The site on this bacterial phosphate ABC transporter substrate-binding protein posed a mixed chemical problem. Arginines and lysine lay among leucines, alanines and aromatic rings, so a binder had to accommodate positive charge while covering nonpolar surface.

Target sequence: MPVRRLLLLCLISWLLVQPAAEVRAELVVVVNARCGVAAMTRNEVVNLFFGRTRQFFNGVEAQPVDMLDSHPDRARFYNALLGKDLSEINAYWSRQVFSGRMQPPTKLGSPEEVLKWVVSHPGGIGFVELSKADARVRVVYELAP

Starting antibody Fv: VH: QVQLVQSGAEVKKPGSSVKVSCKASGGTISNLQISWVRQAPGQGLEWMGWIKVVFGSTNYAQKFQGRVIITADESSNTAYMELNSLKSEDTAVYYCAKIYIYLGDDPDDPLFPYLDIWGQGTMVTVSS VL: DIVLTQTPLSLPVSLGDQASISCRSSQSLLDSGGGNVLHWYLQKPGQSPKLLIYKISTRASGVPDRFSGSGSGTDFTLKISRVEAEDLGVYFCSQTDDSDITTFGAGTKLELK

Backbone model:
């Protein structure tokens, strides 16, 4: 095989393995498909996740879940929702716990666990990448529209 | 506390482009949502668009759609606003500003967004 | 697509006067969970704007009690009970919606007679 054809094949192979442009996966807020909520505002989402309200506007009791700090979706969620880092979020909950006002939501370790929670609880609400939502949940808020 | 430091004044010809920088210090730009607002001499404030740096997602005012490009470079901790096809009416001070969402501890406390940290402004003069 | 109309555009005063600035919204800004609320900014000469009043009537930190905001729906008012020299500048009403789109009024220049 001539050296010139080998060099051309190496150049073509190098071009084919170029990394794709960075794609930032969209996060969405999902609810139980049967809870009767089709859409939420940013403020409604914030109020439920931060324990400021306990029910959806239709009166169904909300059961929010969070992610473990170690899961990258947690930081991405609060940065996009509120422009806040995890230290600010954790400080909020520390003040709520110290005052005896509220306890933080349960933290789950994976999107699969979040989906199972949302499906199994009539007021379940959580956040996952859009690609991981399935037909048993409803997308009610998009963080990267 | 985060501070926003903008690039220096620019003089441009009609039909050209300008790219204004907005460097964050005292914090990481990846955690921020940055709005761009301009003020023509002796005039009011006009919102141009924003970027959510964590996703690179943007939203542009209809007036600037197709002429404005807002980006961020996390490695240099800097946001950018590029305005193309400049006209004399684009002569203005251009501000970057951080969107902050106040979240009170009491459920009855207000929850609201506002522009809390502003850059010092960048004068862009478009003249022939 | 919200338009905020401020009146007056210029407000000459003497120190110690009461001042009143109006802002009218093209659409209702009724708060139903903290969205679409009206704020006031003050831009002093040579400075960037700073938050003065948020959510219609609540003073930002460090803002003296001579500033008050009121209104609902489409009609909003900022009042200064006794103008001081440090209050001079341009006042903007503003709203930021749930998509973080920010709208400003044209501004009211508070200046000495």
């Amino acid at each position: 095989m001539p050296v010139r054809r080998l060099l051309l094949l190496c150049l073509i192979s190098w071009l084919l393995v170029q990394p794709a442009a960075e794609v930032r996966a969209e996060l969405v807020v999902v609810v139980n498909a049967r809870c009767g909520v089709a859409a939420m505002t940013r403020n409604e989402v914030v109020n439920l996740f931060f324990g400021r309200t306990r029910q959806f506007f239709n009166g169904v009791e909300a059961q929010p879940v969070d992610m473990l700090d170690s899961h990258p979706d947690r930081a991405r969620f609060y940065n996009a929702l509120l422009g806040k880092d995890l230290s600010e979020i954790n400080a909020y909950w520390s003040r709520q716990v110290f005052s005896g006002r509220m306890q933080p939501p349960t933290k789950l370790g994976s999107p699969e666990e979040v989906l199972k929670w949302v499906v199994s609880h009539p007021g379940g609400i959580g956040f996952v990448e859009l690609s991981k939502a399935d037909a048993r949940v409803r997308v009610v808020y998009e963080l990267a529209p | 506390q985060v501070q926003l430091v903008q690039s220096g004044a620019e003089v441009k010809k009609p039909g050209s482009s300008v790219k204004v920088s907005c460097k964050a210090s005292g914090g990481t730009i990846s955690n921020l949502q940055i709005s761009w607002v301009r003020q023509a001499p002796g005039q009011g404030l006009e919102w141009m668009g924003w970027i959510k740096v964590v996703f690179g997602s943007t939203n542009y005012a209809q007036k600037f759609q197709g002429r404005v490009i807002i980006t961020a470079d996390e490695s240099s901790n800097t946001a950018y606003m590029e305005l193309n096809s400049l006209k004399s009416e684009d002569t203005a001070v251009y501000y970057c500003a951080k969107i902050y969402i106040y979240l009170g501890d009491d459920p009855d406390d207000p929850l609201f967004p506002y522009l809390d940290i502003w850059g010092q402004g960048t004068m862009v003069t478009v003249s022939s | 697509d919200i338009v905020l109309t401020q009146t007056p555009l210029s407000l000459p005063v003497s120190l110690g006067d009461q001042a009143s600035i109006s802002c009218r919204s093209s659409q209702s800004l009724l708060d139903s969970g903290g969205g679409n609320v009206l704020h006031w900014y003050l831009q002093k000469p040579g400075q960037s704007p700073k938050l003065l009043i948020y959510k219609i009537s609540t003073r930002a930190s460090g803002v003296p009690d001579r500033f008050s905001g009121s209104g609902s729906g489409t009609d909003f008012t900022l009042k200064i009970s006794r103008v001081e020299a440090e209050d001079l500048g341009v006042y903007f009403c503003s709203q930021t919606d749930d998509s973080d789109i920010t709208t400003f009024g044209a501004g009211t220049k508070l200046e000495l007679k």

The structures were computed, and every outcome reflects a predicted interface rather than a measured affinity. Numbering is sequential along each chain, not an antibody scheme. Binder residues carry VH or VL, and unprefixed residues belong to the target.

## Design 1

VH G56R added a long side chain in CDR-H2, where glycine had made no steady contact. Judged against the starting design, its predicted hold was neither firmer nor looser. The arginine formed a salt bridge with E22 but also lay against R24, so attraction and repulsion may have cancelled. The glycine stayed.

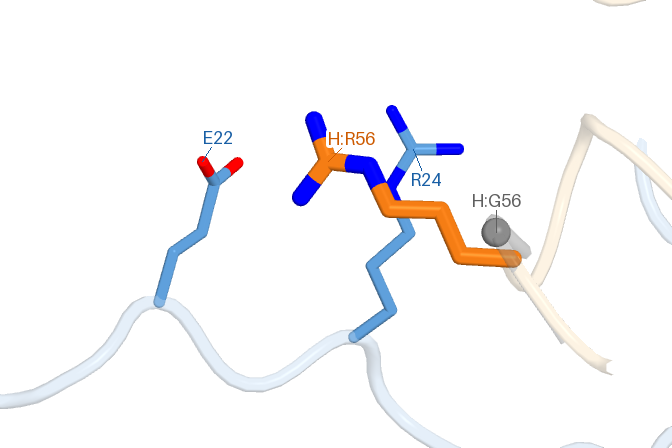
VH G56R with E22 and R24; close-ups show old side chains in gray, new ones in orange and target residues in blue. In every panel, a dashed line is a polar contact in that particular model; the text goes by what most predictions agree on, which may be fewer bonds.

## Design 2

VH Y100Q+G104R+D105Y altered CDR-H3. The tyrosine had hydrogen-bonded to K84 and the glycine backbone to R52, while the aspartate had paired with R95 and bonded through its backbone to Q96. The predicted effect on affinity was severely detrimental, and the design was dropped. No reliable binding arrangement emerged. Removing an acid and adding a base probably suited this arginine-rich surface poorly, though the individual effects could not be separated.

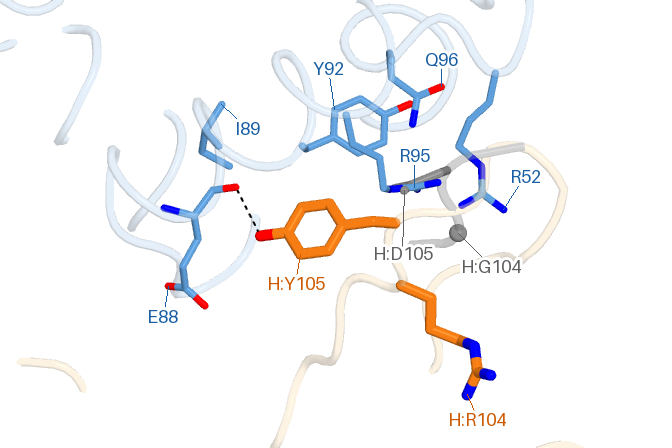
VH D105Y and VH G104R with R52, Y92, R95 and Q96.

## Design 3

VH G104A+L111P+P113D also lay in CDR-H3, where the glycine backbone had bonded to R52, the leucine had rested on N43 and V46, and the proline had grazed R42. Predicted binding held, and nothing was carried forward. The alanine and new proline preserved the old contacts. Backbone bonding from VH P111 to N43, a VH D113 salt bridge with R42 and a VL D98 hydrogen bond to T41 all appeared, without evident net benefit.

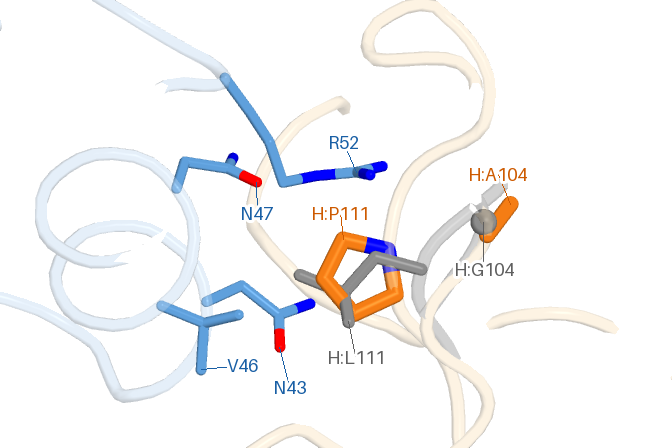
VH L111P and VH G104A with N43, V46, N47 and R52.

## Design 4

VH I101Q replaced a CDR-H3 isoleucine that had packed against R42 and L82, its backbone bonded to K84. This sequence was predicted to bind more loosely and was discarded. Glutamine kept the L82 and K84 contacts but lost R42, which picked up a backbone bond from VL D98. A branched hydrocarbon probably fitted better than an amide between a leucine and the aliphatic stem of an arginine.

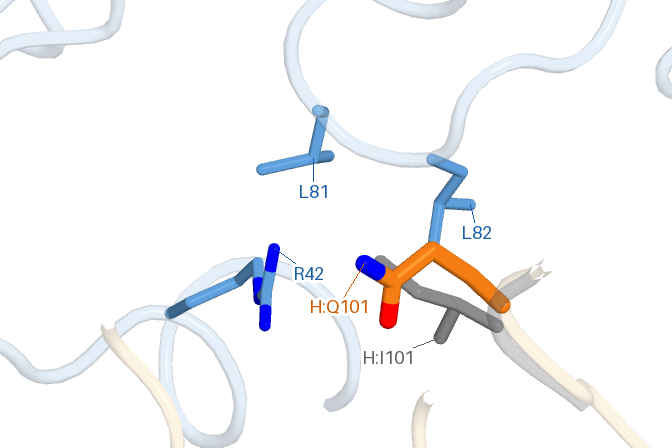
VH I101Q with R42, L81 and L82.

## Design 5

VH I29L+V54I+F55S spanned CDR-H1 and CDR-H2. The isoleucine had made no steady contact, and the valine had touched R24, R76, N79 and A80. The phenylalanine had covered a largely nonpolar patch of L27, R76, A80, L143 and A144. The prediction was no gain and no loss, so the starting design stood. VH L29 stayed clear of the target, VH I54 lost A80, and VH S55 retained only A144. The contacts did not explain why shedding so much packing cost so little.

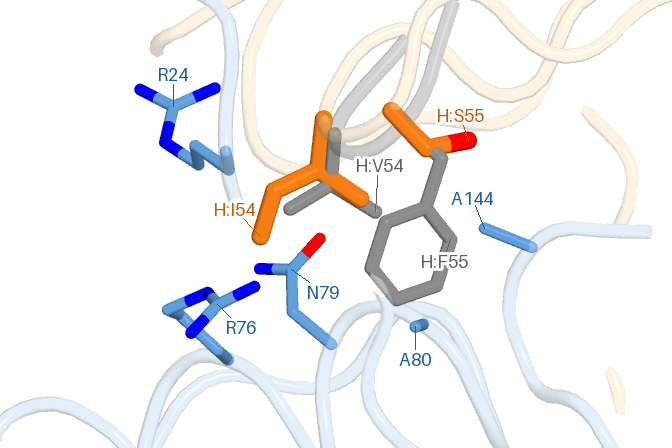
VH F55S and VH V54I with R24, R76, N79, A80 and A144, the old binder overlaid on the new pose.

## Design 6

VL D100S removed the CDR-L3 carboxylate that had formed a salt bridge with R42. Predicted binding trailed that of the starting design, and the aspartate stayed. Serine still hydrogen-bonded to R42, but a neutral hydroxyl was probably a poor substitute for the charge. VH K52 also lost its bond to the A80 backbone.

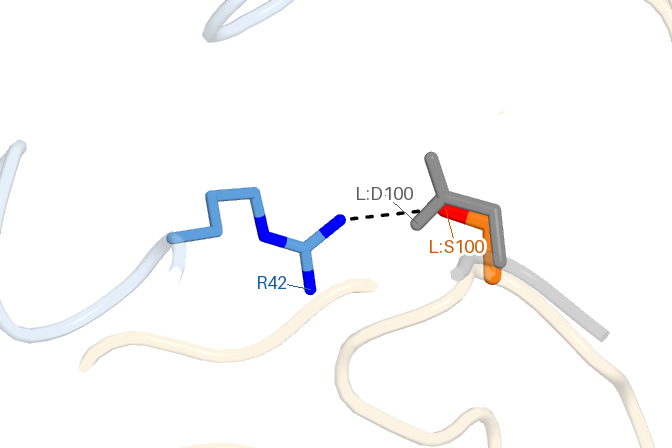
VL D100S with R42.

## Design 7

VH N31K+F55S was combined with VL G33R in CDR-L1. The asparagine had bonded to and packed against N79, the phenylalanine had covered the L27 patch, and the glycine had brushed N43. The predicted hold was firmer, making this the best design so far.

VH K31 lay against N79 and bonded to it through its backbone, VH S55 packed only on A144, and VL R33 merely brushed N43. VH K52 lost its bonds to the A80 and L143 backbones. These contacts did not account for the gain, and no single substitution could be credited.

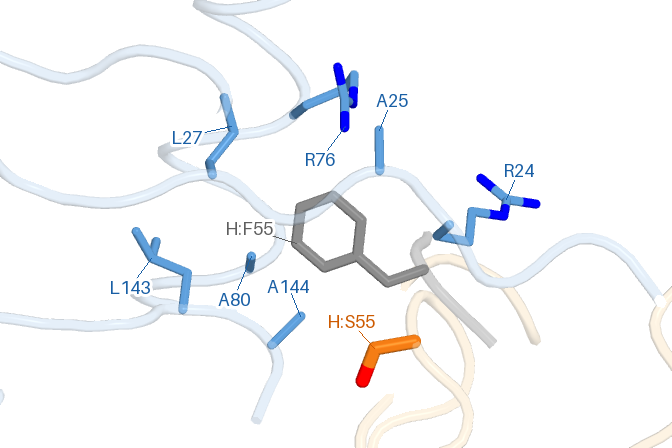
VH F55S with L27, R76, A80, L143 and A144.

## Design 8

VH S57N+P113A and VL R33S replaced residues that had only skimmed P145, R42 and N43, respectively. No effect on affinity was expected relative to the best design so far, which remained in place. VH N57 packed against A144 and P145, VH A113 made no steady contact, and VL S33 grazed N47. The VL arginine therefore seemed dispensable, at least in this combination.

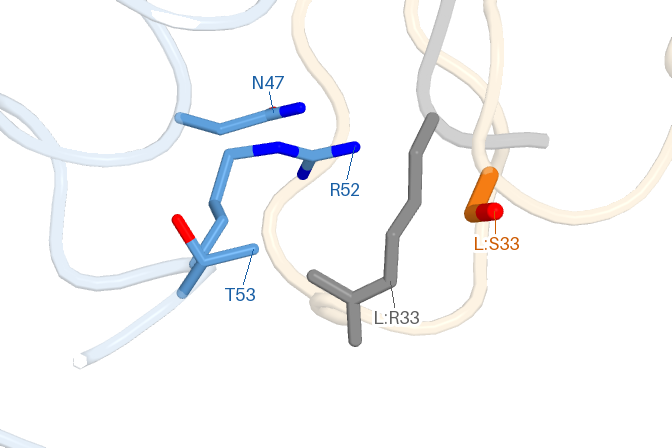
VL R33S with N47, R52 and T53.

## Design 9

VH Q33H changed a CDR-H1 glutamine that had had no steady contact with the target. Predicted binding improved, and this became the best design so far. The histidine hydrogen-bonded to the backbones of N79 and G83 and packed against A80, L82 and G83. VH K31 also gained a salt bridge with D85, and VH V54 settled against N79. A compact ring with polar nitrogens probably suited this helix end, where backbone groups were available for bonding.

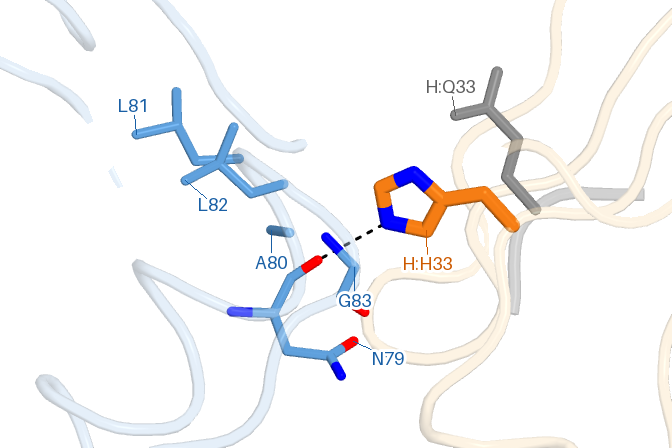
VH Q33H with N79, A80, L82 and G83.

## Design 10

VH Y100N shortened a CDR-H3 residue that by now only grazed K84. The sequence was predicted to bind more loosely than the best design so far and was set aside. Yet asparagine hydrogen-bonded to K84, VH L103 gained Y92, and VH D105 switched from backbone to side-chain bonding with Q96. The contacts offered no clear cause, although the aromatic ring may have supported the loop's shape.

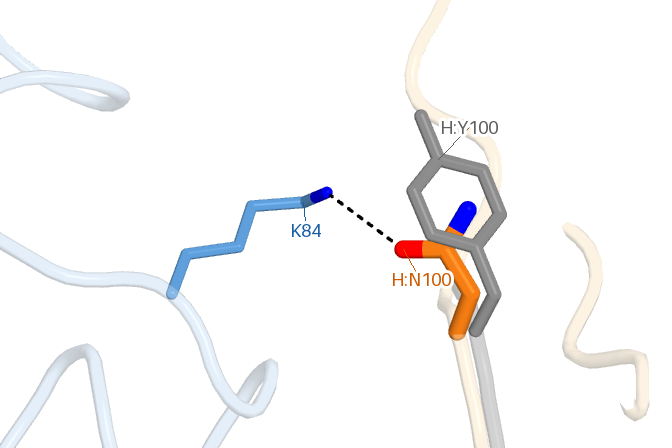
VH Y100N with K84.

## Design 11

VH K31P replaced the lysine that had paired with D85 and bonded through its backbone to N79. The modelled result was neither gain nor loss, and lysine was retained. Proline packed against N79 and D85, while VH H33 gained a bond to the A80 backbone and VH P107 lost R101. The new contacts may have compensated, or the salt bridge may have been worth little.

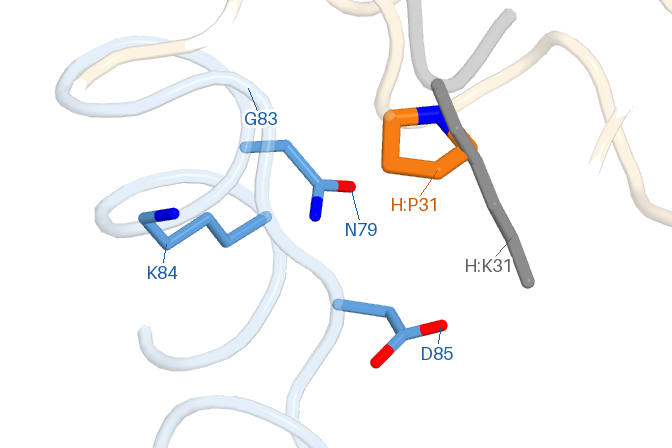
VH K31P with N79, G83, K84 and D85.

## Design 12

VH P113W put a large ring where proline had scarcely reached R42. Predicted binding fell far behind that of the best design so far, and the proline stayed. Tryptophan made no better contact with R42. Although VH K52 regained the A80 backbone, VH K31 lost D85 and VH H33 lost L82. Since aspartate and alanine had been tolerated here in combinations, the bulk probably disturbed the surrounding loops.

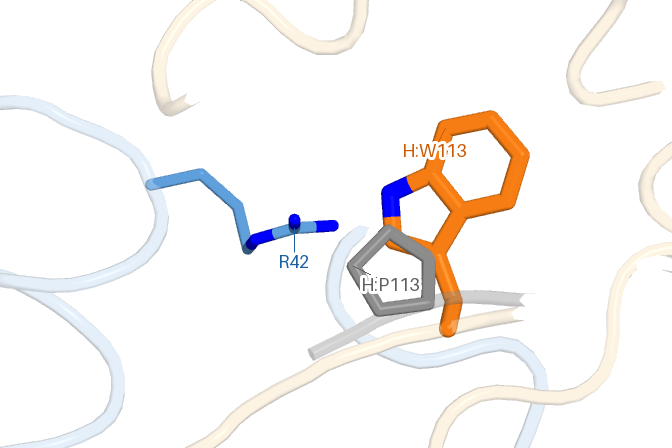
VH P113W with R42.

## Design 13

VH S55L+P113S replaced a serine in faint contact with R24, L143 and A144, along with the proline that grazed R42. The predicted hold was firmer, and this became the best design so far.

Leucine covered L27, R76, A80, L143 and A144, while VH S113 made no steady contact. VH V54 gained R76, VH K31 lost D85, and VH P107 lost R101. Refilling the nonpolar patch was a plausible cause, but phenylalanine had covered it too and been lost without evident cost, and the serine could have helped indirectly.

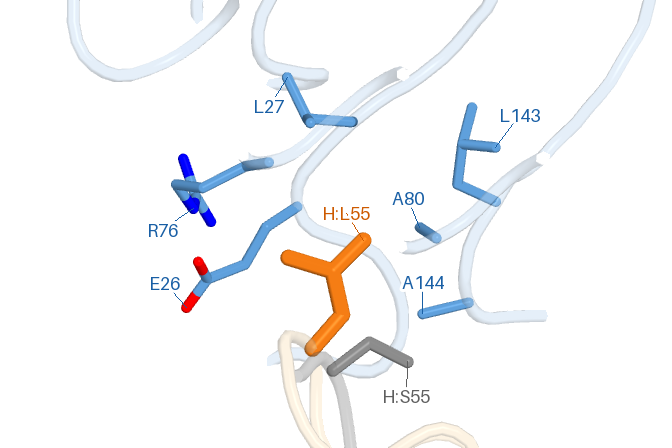
VH S55L with L27, R76, A80, L143 and A144.

## Design 14

VH H33S+D105Q was combined with VL R33Y. The histidine had engaged the N79 backbone and G83, and the aspartate R95 and Q96. The arginine had come to bond with the R52 backbone, close to that residue's positive charge. The predicted effect on affinity was detrimental, and the design was dropped.

VH S33 made no steady contact. VH Q105 touched Y92, R95 and Q96 without a salt bridge, and VL Y33 engaged N43 and F57. VH I101 lost R42, and VL D98 exchanged T41 and N43 for R42. Losing the histidine and the acid probably outweighed the new packing, though neither loss was isolated.

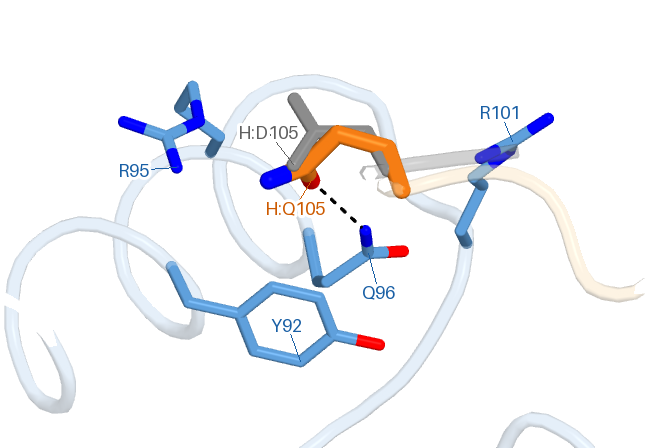
VH D105Q with Y92, R95, Q96 and R101.

## Design 15

VH V54K+D105N+L111N replaced the valine against R76, N79 and A80, the aspartate paired with R95, and the leucine on N43 and V46. Predicted binding worsened sharply, and none was kept. VH K54 touched A75 and N79, VH N105 barely reached R52, and VH N111 kept its neighbours while adding hydrogen bonding to N43. VH I101 lost R42 and K84, and VH D106 lost R52. Added positive charge and reduced nonpolar surface may together have shifted CDR-H3.

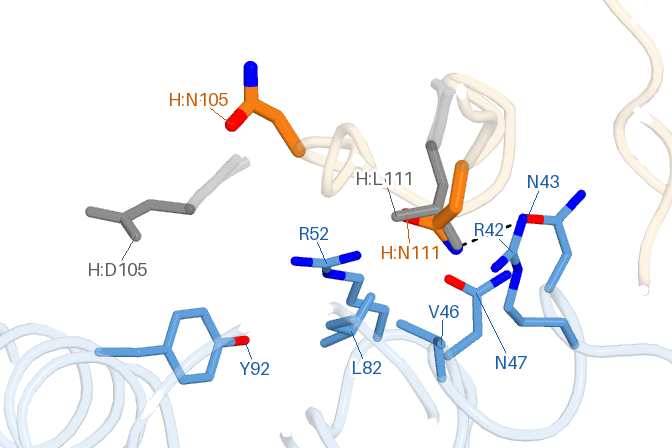
VH L111N and VH D105N with R42, N43, V46, R52 and Y92.

## Design 16

VH L55S and VL D98N replaced the leucine covering the L27 patch and a CDR-L3 aspartate that had bonded to T41 and rested on N43. This sequence was predicted to bind more loosely and was not adopted. Serine bonded to the L143 backbone but packed only against A144. Asparagine kept N43 and traded T41 for a backbone bond to R42. Either the uncovered patch or the lost negative charge could have been responsible.

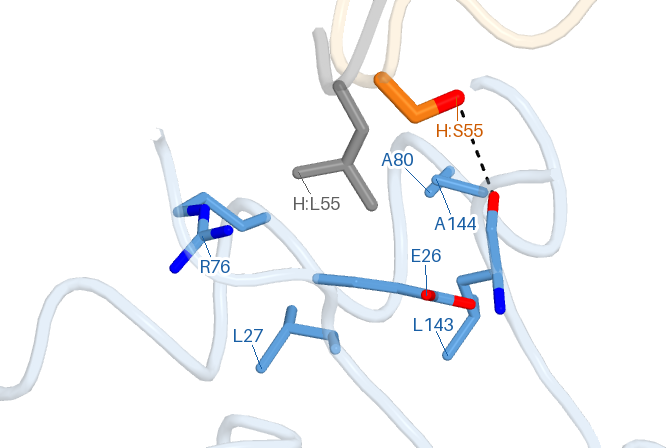
VH L55S with L27, R76, A80, L143 and A144.

## What the predictions favored

Design 13 was the best overall, carrying VH N31K+Q33H+F55L+P113S and VL G33R. Its interface was modelled with confidence, and it was predicted to bind far better than the starting design.

Final sequence: VH: QVQLVQSGAEVKKPGSSVKVSCKASGGTISKLHISWVRQAPGQGLEWMGWIKVVLGSTNYAQKFQGRVIITADESSNTAYMELNSLKSEDTAVYYCAKIYIYLGDDPDDPLFSYLDIWGQGTMVTVSS VL: DIVLTQTPLSLPVSLGDQASISCRSSQSLLDSRGGNVLHWYLQKPGQSPKLLIYKISTRASGVPDRFSGSGSGTDFTLKISRVEAEDLGVYFCSQTDDSDITTFGAGTKLELK

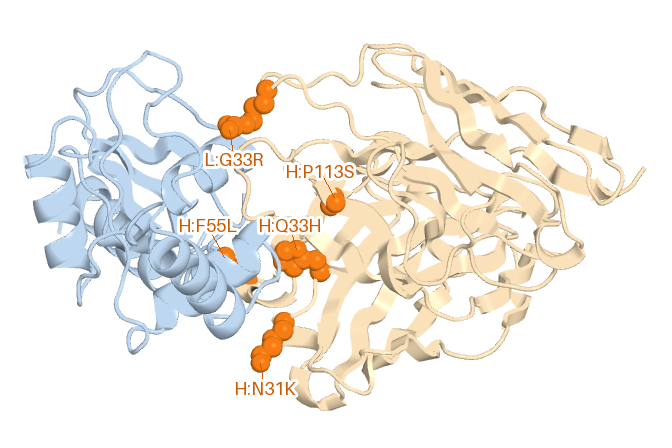
The final complex, with the target pale blue, the binder pale orange and side chains differing from the start as orange spheres.

The clearest preferences came from single substitutions: histidine at VH 33 against the N79 to G83 backbone, nonpolar isoleucine at VH 101 between R42 and L82, and aspartate at VL 100 facing R42. Tyrosine was also preferred to asparagine at VH 100, despite little direct contact.

Combined substitutions more tentatively favored aspartate at VH 105 for R95, leucine at VH 55 on the L27 patch, and nonpolar side chains at VH 54 and VH 111. The rest of the central CDR-H3 loop held R52 through backbone bonds and packing, with VH L103 reaching F50.

The predictions argued against bulk at VH 113, neutralizing the acids that faced arginines, and trading nonpolar contacts for polar ones. Extra salt bridges or hydrogen bonds did not by themselves improve predicted binding. This target favored close nonpolar fit, acids at its arginines and a compact polar ring against its exposed backbone.